# Antibody edits against an acyl-CoA dehydrogenase family protein

The target was an acyl-CoA dehydrogenase family protein from *Alistipes shahii*.

Target sequence: MYEGTSQLQVVAAINAVTKGTFLEQIKTYEAADYAPEMCAVKSKLTDLRVRFEEMVARVETLEKERSGYKDFHARRLVETAGHIIITYLLARQAGESAEYIDSARIYCKLAESKVAEAYNYLMHSDVEDVDLFKKVGQEETIG

Starting antibody Fv, numbered sequentially along each chain: VH: EVQLVQSGPELKKPGASVKVSCKASGYTFTKHYMNWVRQAPGQGLEWMGWINAYKGKTTYADDFKGRFVFSLDTSVSTAYLQISSLKAEDTAVYYCERGPKNYNWGQGTLVTVSS VL: DIQVTQSPSSLSASVGDRVTITCITSTDIVYSLNWYQQKPGKVPKLLISGAFKLKPGVPSRFSGSGSGTDFTLTISSLQPEDVATYYCLQHWSSPPTFGQGTKVEIK

In silico complex, binder last:
């Protein structure tokens, strides 16, 4: 359901992912049993969770300085959460049937790349970027 | 109901070979893993390795590389542990256990190696 | 290999006592730790998976806690049928490794 998400759906979803409900769900996945071949995927997923927590912490801090900072990064946060969830779902599916091991490995590489992009942009942004982005006027895909 | 039924006890002399069977029922055998676990008399549990019933890939813990061979017969949903060149220290109960969830254990097969 | 150190190696307690068993791992395994019970002459039985998830049919006096490197199995009120050896197993990485076991006896 990631594809086609409207800005309204993204704003509604951001509250769920930043209130800690998402991280509680991730703990459930971290406690599940996985196929032995998922060791590397699990390790990378833990790294992605830590990066997501850092992104949320920065956004929460800077929201206090500039209202709207959280909304500015909302799509990046929701997309990051989505990549982590999808990777976990594939890893769990690989535990139910070994034929899905390669799908989980392949998607994990995609998720790492996408999260790194979002993470690097968000962690290098600051409150004045909200105003600069409005000023530039044509930005919908520049991360 | 998942069941793992192992072959009966074995008494062997040093240098012989043994093949322990583990017949599975109640699940799709080729979608799961079979772990093998050893317990020497009075000792703790040792993970020996696993075999992926989907592709037949095996992994052995370092102490079990060489004389210990896992195999399958998917036509009868059975996993095998073969131990060659048996030594006295191979005397143990050998368990099969379905992975990745460690819920279902075979009843164990006692292999005794003595002169 | 991830080393798992289980303590104590044995304990003796009275019926009704609270019993705790500890496993410490050599590296962070998040929640990838299982607890097994092996009664004398029996096959091992999974009690707890994922550090804290009690398996169906396991009495509620058993509980698990911890994450990362420090894990605890607790029996809130020891019963005669709990006489067994208890093992933890890490399954974060291959090969999985068992703790050495804790033998629990009644005084």
């Amino acid at each position: 359901m990631y594809e086609g998400t409207s800005q309204l759906q993204v704003v509604a979803a951001i509250n769920a992912v930043t209130k800690g409900t998402f991280l509680e769900q991730i703990k459930t996945y971290e406690a599940a049993d996985y196929a032995p071949e998922m060791c590397a995927v699990k390790s990378k997923l833990t790294d992605l969770r830590v990066r997501f927590e850092e992104m949320v912490a920065r956004v929460e801090t800077l929201e206090k300085e500039r209202s709207g900072y959280k909304d500015f990064h909302a799509r990046r946060l929701v997309e990051t959460a989505g990549h982590i969830i999808i990777t976990y779902l594939l890893a769990r599916q690989a535990g139910e049937s070994a034929e899905y091991i390669d799908s989980a490995r392949i998607y994990c590489k995609l998720a790492e790349s996408k999260v790194a992009e979002a993470y690097n942009y968000l962690m290098h942004s600051d409150v004045e970027d909200v105003d600069l982005f409005k000023k530039v006027g044509q930005e919908e895909t520049i991360g | 109901e998942v069941q793992l039924v192992q072959s009966g006890p074995e008494l062997k002399k040093p240098g012989a070979s043994v093949k322990v069977s583990c017949k599975a029922s109640g699940y799709t055998f080729t979608k799961h893993y079979m772990n093998w676990v050893r317990q020497a008399p009075g000792q703790g549990l040792e993970w020996m390795g696993w075999i992926n019933a989907y592709k037949g890939k095996t992994t052995y813990a370092d102490d079990f590389k060489g004389r210990f061979v896992f195999s399958l017969d998917t036509s009868v949903s059975t996993a095998y542990l073969q131990i060659s060149s048996l030594k006295a220290e191979d005397t143990a109960v050998y368990y099969c256990e379905r992975g990745p969830k460690n819920y279902n254990w075979g009843q164990g097969t006692l292999v005794t190696v003595s002169s | 290999d991830i080393q798992v150190t289980q303590s104590p190696s044995s304990l003796s307690a009275s019926v009704g006592d609270r019993v705790t068993i500890t496993c410490i791992t050599s590296t962070d395994i998040v929640y990838s730790l299982n607890w097994y019970q092996q009664k004398p002459g029996k096959v091992p039985k999974l009690l707890i998976s994922g550090a804290f998830k009690l398996k169906p049919g396991v009495p509620s006096r058993f509980s698990g806690s911890g994450s990362g490197t420090d894990f605890t199995l607790t029996i809130s009120s020891l019963q005669p049928e709990d006489v067994a050896t208890y093992y933890c197993l890490q399954h974060w990485s291959s090969p999985p490794t068992f703790g050495q076991g804790t033998k629990v006896e009644i005084k």

All structures and binding outcomes were computed predictions, not measurements.

## Light-chain tyrosine 31 to asparagine

Light-chain Tyr31, which lay against Lys27, Glu30 and Ala31 on a target helix, was changed to asparagine. Relative to the starting design, which served as the reference, the edit was predicted to impair binding severely. No reliable complex emerged, but asparagine was probably too small to cover the helix as the ring had.

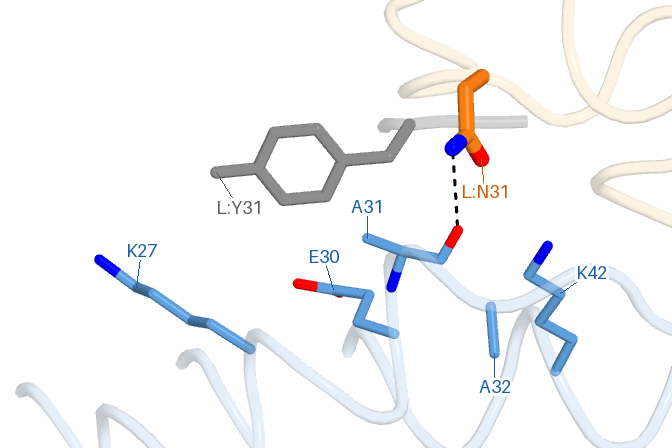
Light-chain tyrosine 31 (gray) to asparagine (orange), with target Lys27, Glu30, Ala31, Ala32 and Lys42 in blue. Dashes in these pictures mark polar contacts in a single prediction; the discussion ignores those that don't recur across predictions.

## Heavy-chain lysine 55 to arginine

Arginine replaced heavy-chain Lys55, which only grazed target Asp102. Predicted binding was essentially unchanged, and the reference was kept. Arginine formed a salt bridge with Asp102, but exchanging one positive side chain for another apparently added little.

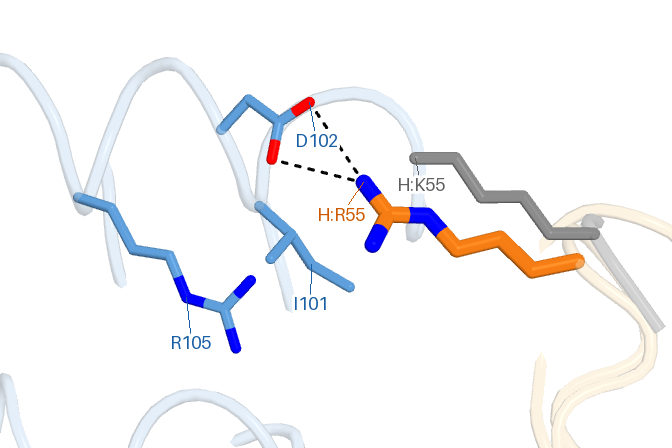
Heavy-chain lysine 55 to arginine, with target Ile101, Asp102 and Arg105.

## Heavy-chain lysine 31 to tryptophan

Heavy-chain Lys31 rested against target Ser97 and shared a backbone-to-backbone hydrogen bond with target Ala98. Tryptophan here was predicted to impair binding greatly. The antibody could not be placed with confidence; the bulky ring may have prevented the two backbones from meeting.

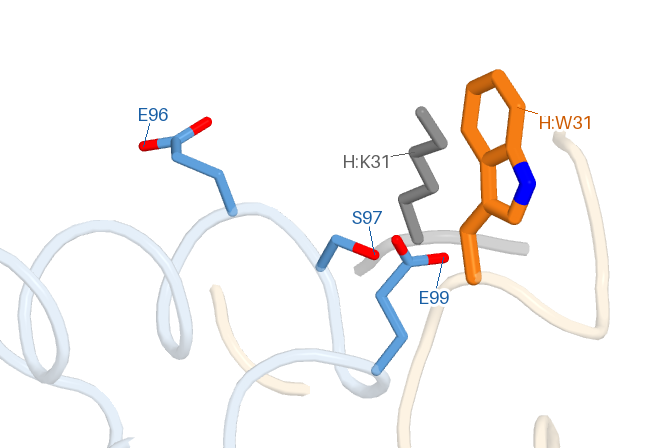
Heavy-chain lysine 31 to tryptophan, with target Glu96, Ser97 and Glu99.

## Light-chain glycine 50 to leucine

This design put leucine in place of light-chain Gly50, which made marginal contact with target Ala31. A large impairment of binding was predicted, with no dependable pose. Leucine may have crowded the target helix or strained a loop shape that required glycine.

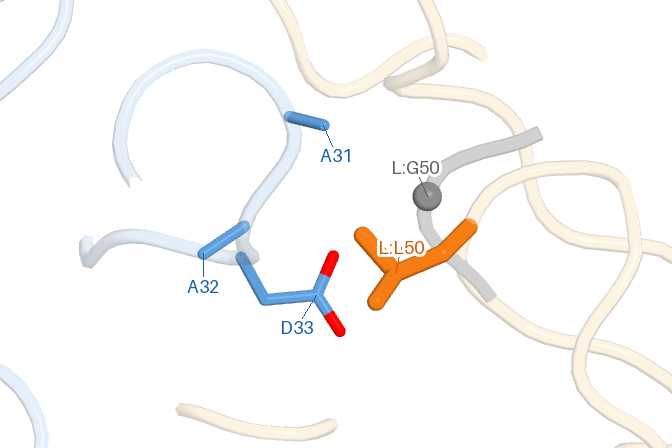
Light-chain glycine 50 to leucine, with target Ala31, Ala32 and Asp33.

## Heavy-chain tyrosine 33 to proline

Heavy-chain Tyr33 touched target Ala35, Pro36, Glu37 and Ala98 and hydrogen-bonded to Glu37. Changing it to proline was predicted to impair binding sharply. The resulting arrangement was uncertain. Proline lacks both the aromatic surface and the hydroxyl behind those contacts, which probably accounted for the loss.

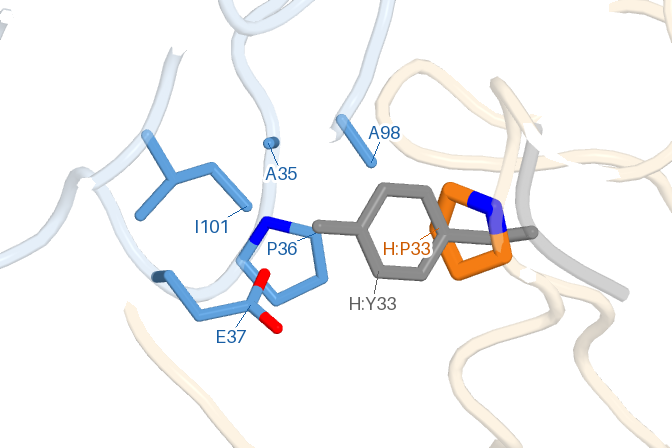
Heavy-chain tyrosine 33 to proline, overlaid on the reference pose, with target Ala35, Pro36, Glu37, Ala98 and Ile101.

## Light-chain serine 93 to tryptophan

Light-chain Ser93, which brushed target Cys39, became tryptophan. The edit was predicted to impair binding. The new ring met target Cys39 and Ser43, and light-chain Ser94 also reached Cys39, but light-chain Trp92 lost contact with Ser43. The added bulk seemed to displace a better-placed neighbor.

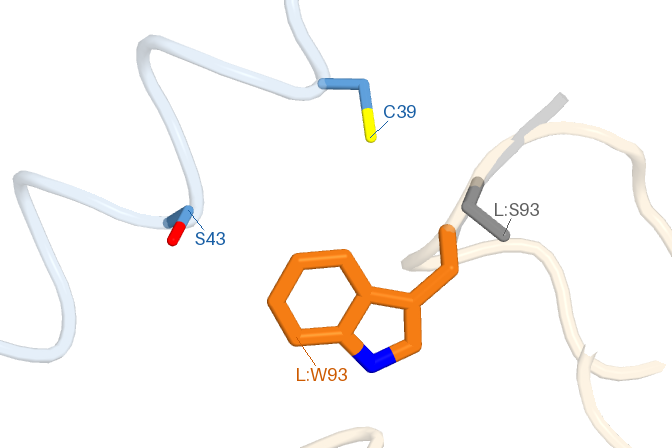
Light-chain serine 93 to tryptophan, with target Cys39 and Ser43.

## Light-chain valine 30 to tyrosine

Tyrosine was substituted for light-chain Val30, which sat against target Glu30. This was predicted to impair binding substantially. The tyrosine contacted target Ala31 instead, and the antibody shifted. Heavy-chain Asn35 and Asn52 gained hydrogen bonds, but heavy-chain Tyr33 left target Ala35 and Pro36, and heavy-chain Lys31 left target Ser97. Accommodating the larger ring apparently disturbed packing across the interface.

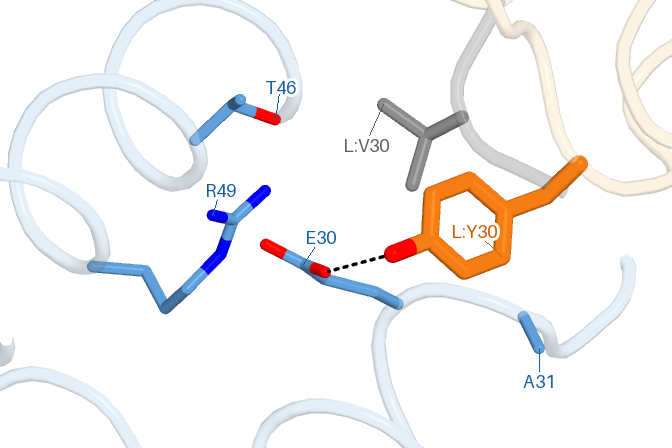
Light-chain valine 30 to tyrosine, with target Glu30, Ala31, Thr46 and Arg49.

## Light-chain proline 96 to serine

Light-chain Pro96, which had no persistent target contact, was changed to serine. The edit was predicted to improve binding, and this design became the reference. Serine made no lasting contact either, so the contacts did not explain the gain.

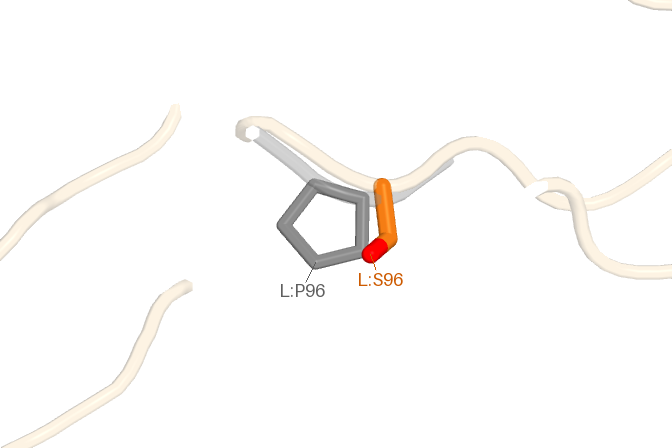
Light-chain proline 96 to serine, with no target residue near enough to show.

## Heavy-chain glycine 99 to isoleucine

Isoleucine replaced heavy-chain Gly99, which did not consistently touch the target. Predicted binding improved, and the edit joined light-chain Ser96 in the reference. Isoleucine packed against target Pro36, probably filling a gap with nonpolar surface. Heavy-chain His32 also gained a hydrogen bond to the backbone of target Glu96, while heavy-chain Lys55 and Lys57 formed salt bridges with target Asp102 and Glu37, respectively.

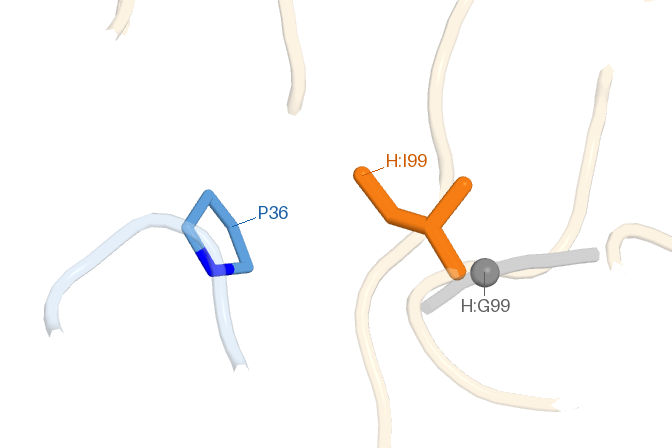
Heavy-chain glycine 99 to isoleucine, with target Pro36.

## Light-chain serine 49 to proline

Light-chain Ser49, a framework residue, lightly touched target Asp33. Proline at this position was predicted to impair binding. It made no stable target contact, and the heavy-chain His32 bond to target Glu96 disappeared, although heavy-chain Lys101 and light-chain His91 gained hydrogen bonds to Asp33. Proline's constrained backbone may have distorted the adjoining loop.

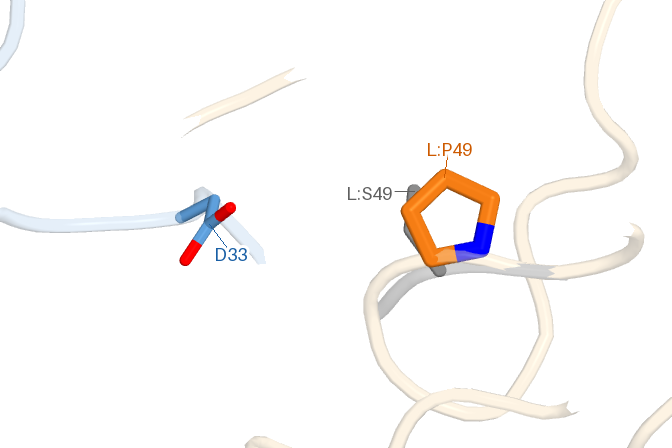
Light-chain serine 49 to proline, with target Asp33.

## Heavy-chain lysine 101 to histidine

Heavy-chain Lys101, which lay along target Glu96 and formed a salt bridge with it, became histidine. The edit was predicted to leave binding about the same and was not retained. Histidine touched and hydrogen-bonded to both Glu96 and target Gly95, the latter through its backbone, plausibly offsetting the lost charge pair.

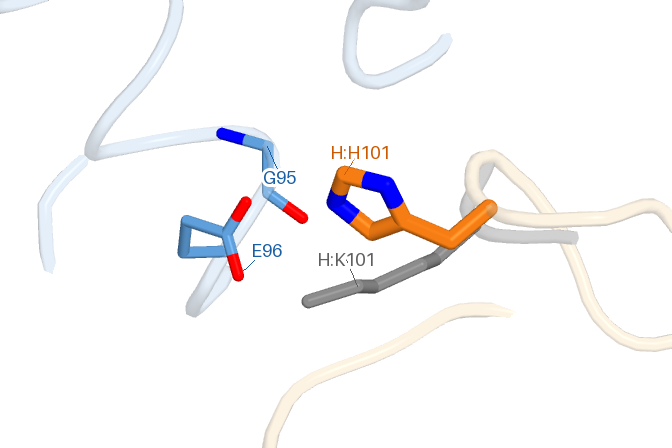
Heavy-chain lysine 101 to histidine, with target Gly95 and Glu96.

## Heavy-chain proline 100 to threonine

Heavy-chain Pro100 nestled against target Tyr34, Ala35 and Gly95. Its replacement by threonine was predicted to impair binding. Threonine only skimmed Tyr34 and Gly95, while heavy-chain Lys55 lost its salt bridge and heavy-chain Lys101 its packing against target Glu96. The rigid, nonpolar proline ring likely both fitted this surface and steadied the loop.

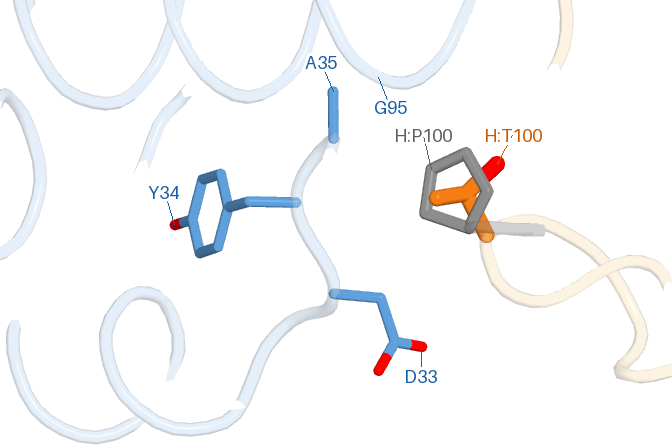
Heavy-chain proline 100 to threonine, with target Asp33, Tyr34, Ala35 and Gly95.

## Heavy-chain proline 100 to aspartate

The same proline, in contact with target Tyr34, Ala35 and Gly95, was changed to aspartate. The predicted impairment of binding was severe. Aspartate brought a negative charge near target Glu96, and heavy-chain His32 and Lys57 lost their hydrogen bond and salt bridge, respectively. Repulsion probably compounded the loss of proline's fit.

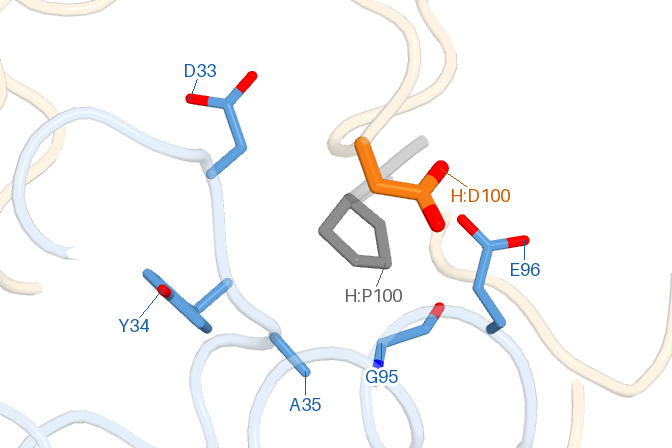
Heavy-chain proline 100 to aspartate, with target Asp33, Tyr34, Ala35, Gly95 and Glu96.

## Heavy-chain lysine 57 to tyrosine

Tyrosine replaced heavy-chain Lys57, which paired with target Glu37 but also lay near positively charged target Arg105. Little change in binding was predicted, so the reference stood. Tyrosine scarcely reached Glu37; the losses of an attraction and a repulsion may have canceled out.

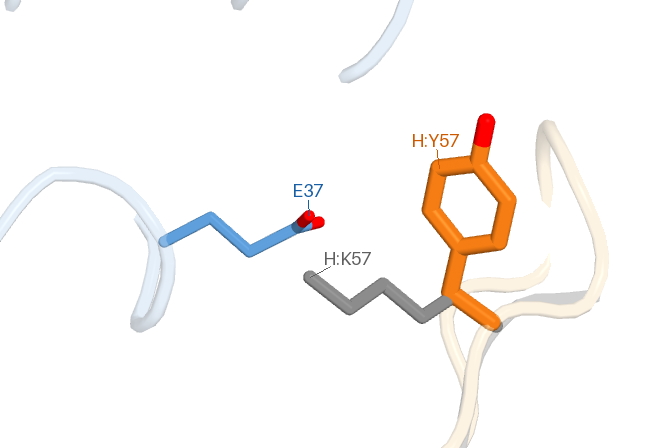
Heavy-chain lysine 57 to tyrosine, with target Glu37.

## Heavy-chain tyrosine 103 to arginine

Heavy-chain Tyr103, which touched and hydrogen-bonded to target Asp33, was changed to arginine. The edit was predicted to be roughly neutral for binding and was not carried forward. Arginine formed a salt bridge with Asp33, which heavy-chain Pro100 and light-chain His91 now also contacted. Loss of the heavy-chain His32 hydrogen bond and Lys55 salt bridge may have balanced these gains.

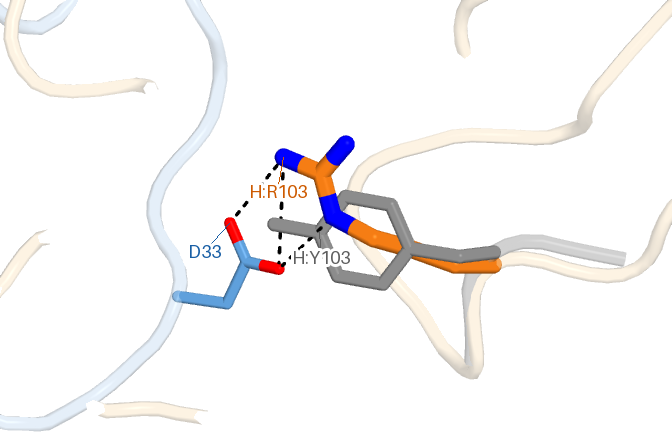
Heavy-chain tyrosine 103 to arginine, with target Asp33.

## Light-chain proline 96 to serine with heavy-chain glycine 99 to isoleucine

The best design carried these two edits. Together they were predicted to improve binding greatly over the start, and the interface was modelled with confidence.

Final sequence: VH: EVQLVQSGPELKKPGASVKVSCKASGYTFTKHYMNWVRQAPGQGLEWMGWINAYKGKTTYADDFKGRFVFSLDTSVSTAYLQISSLKAEDTAVYYCERIPKNYNWGQGTLVTVSS VL: DIQVTQSPSSLSASVGDRVTITCITSTDIVYSLNWYQQKPGKVPKLLISGAFKLKPGVPSRFSGSGSGTDFTLTISSLQPEDVATYYCLQHWSSPSTFGQGTKVEIK

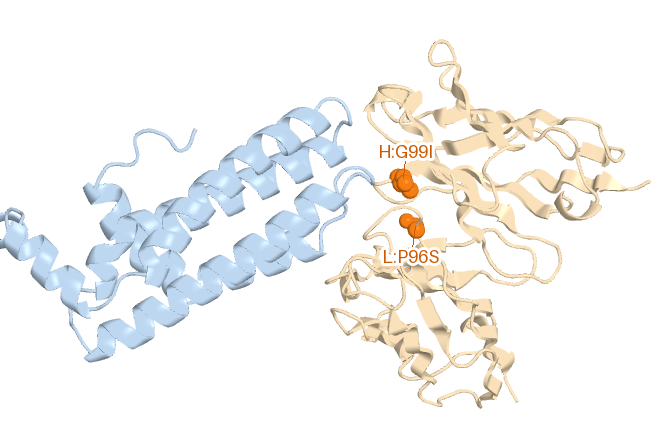
The final complex, with the target pale blue, the antibody pale orange and the edited side chains as orange spheres.

The predictions favored aromatic and nonpolar side chains around the target loop from Tyr34 to Glu37, supplied by heavy-chain Tyr33, Trp50, Ile99 and Pro100. On the target helix bearing Glu30 and Ala31, they favored aromatic light-chain Tyr31 alongside compact Val30 and Gly50. Heavy-chain Lys31 and light-chain Trp92 added backbone hydrogen bonds to target Ala98 and Lys42, respectively, and serine was preferred to proline at light-chain position 96 despite lacking sustained contact.

The target's acidic Asp33, Glu37, Glu96 and Asp102 suited positive or hydrogen-bonding partners, with some latitude at heavy-chain positions 55, 57, 101 and 103. The predictions disfavored bulky replacements at heavy-chain position 31 and light-chain positions 30, 50 and 93, proline at heavy-chain position 33 or light-chain position 49, and the loss of heavy-chain Pro100, especially to a negative charge beside target Glu96.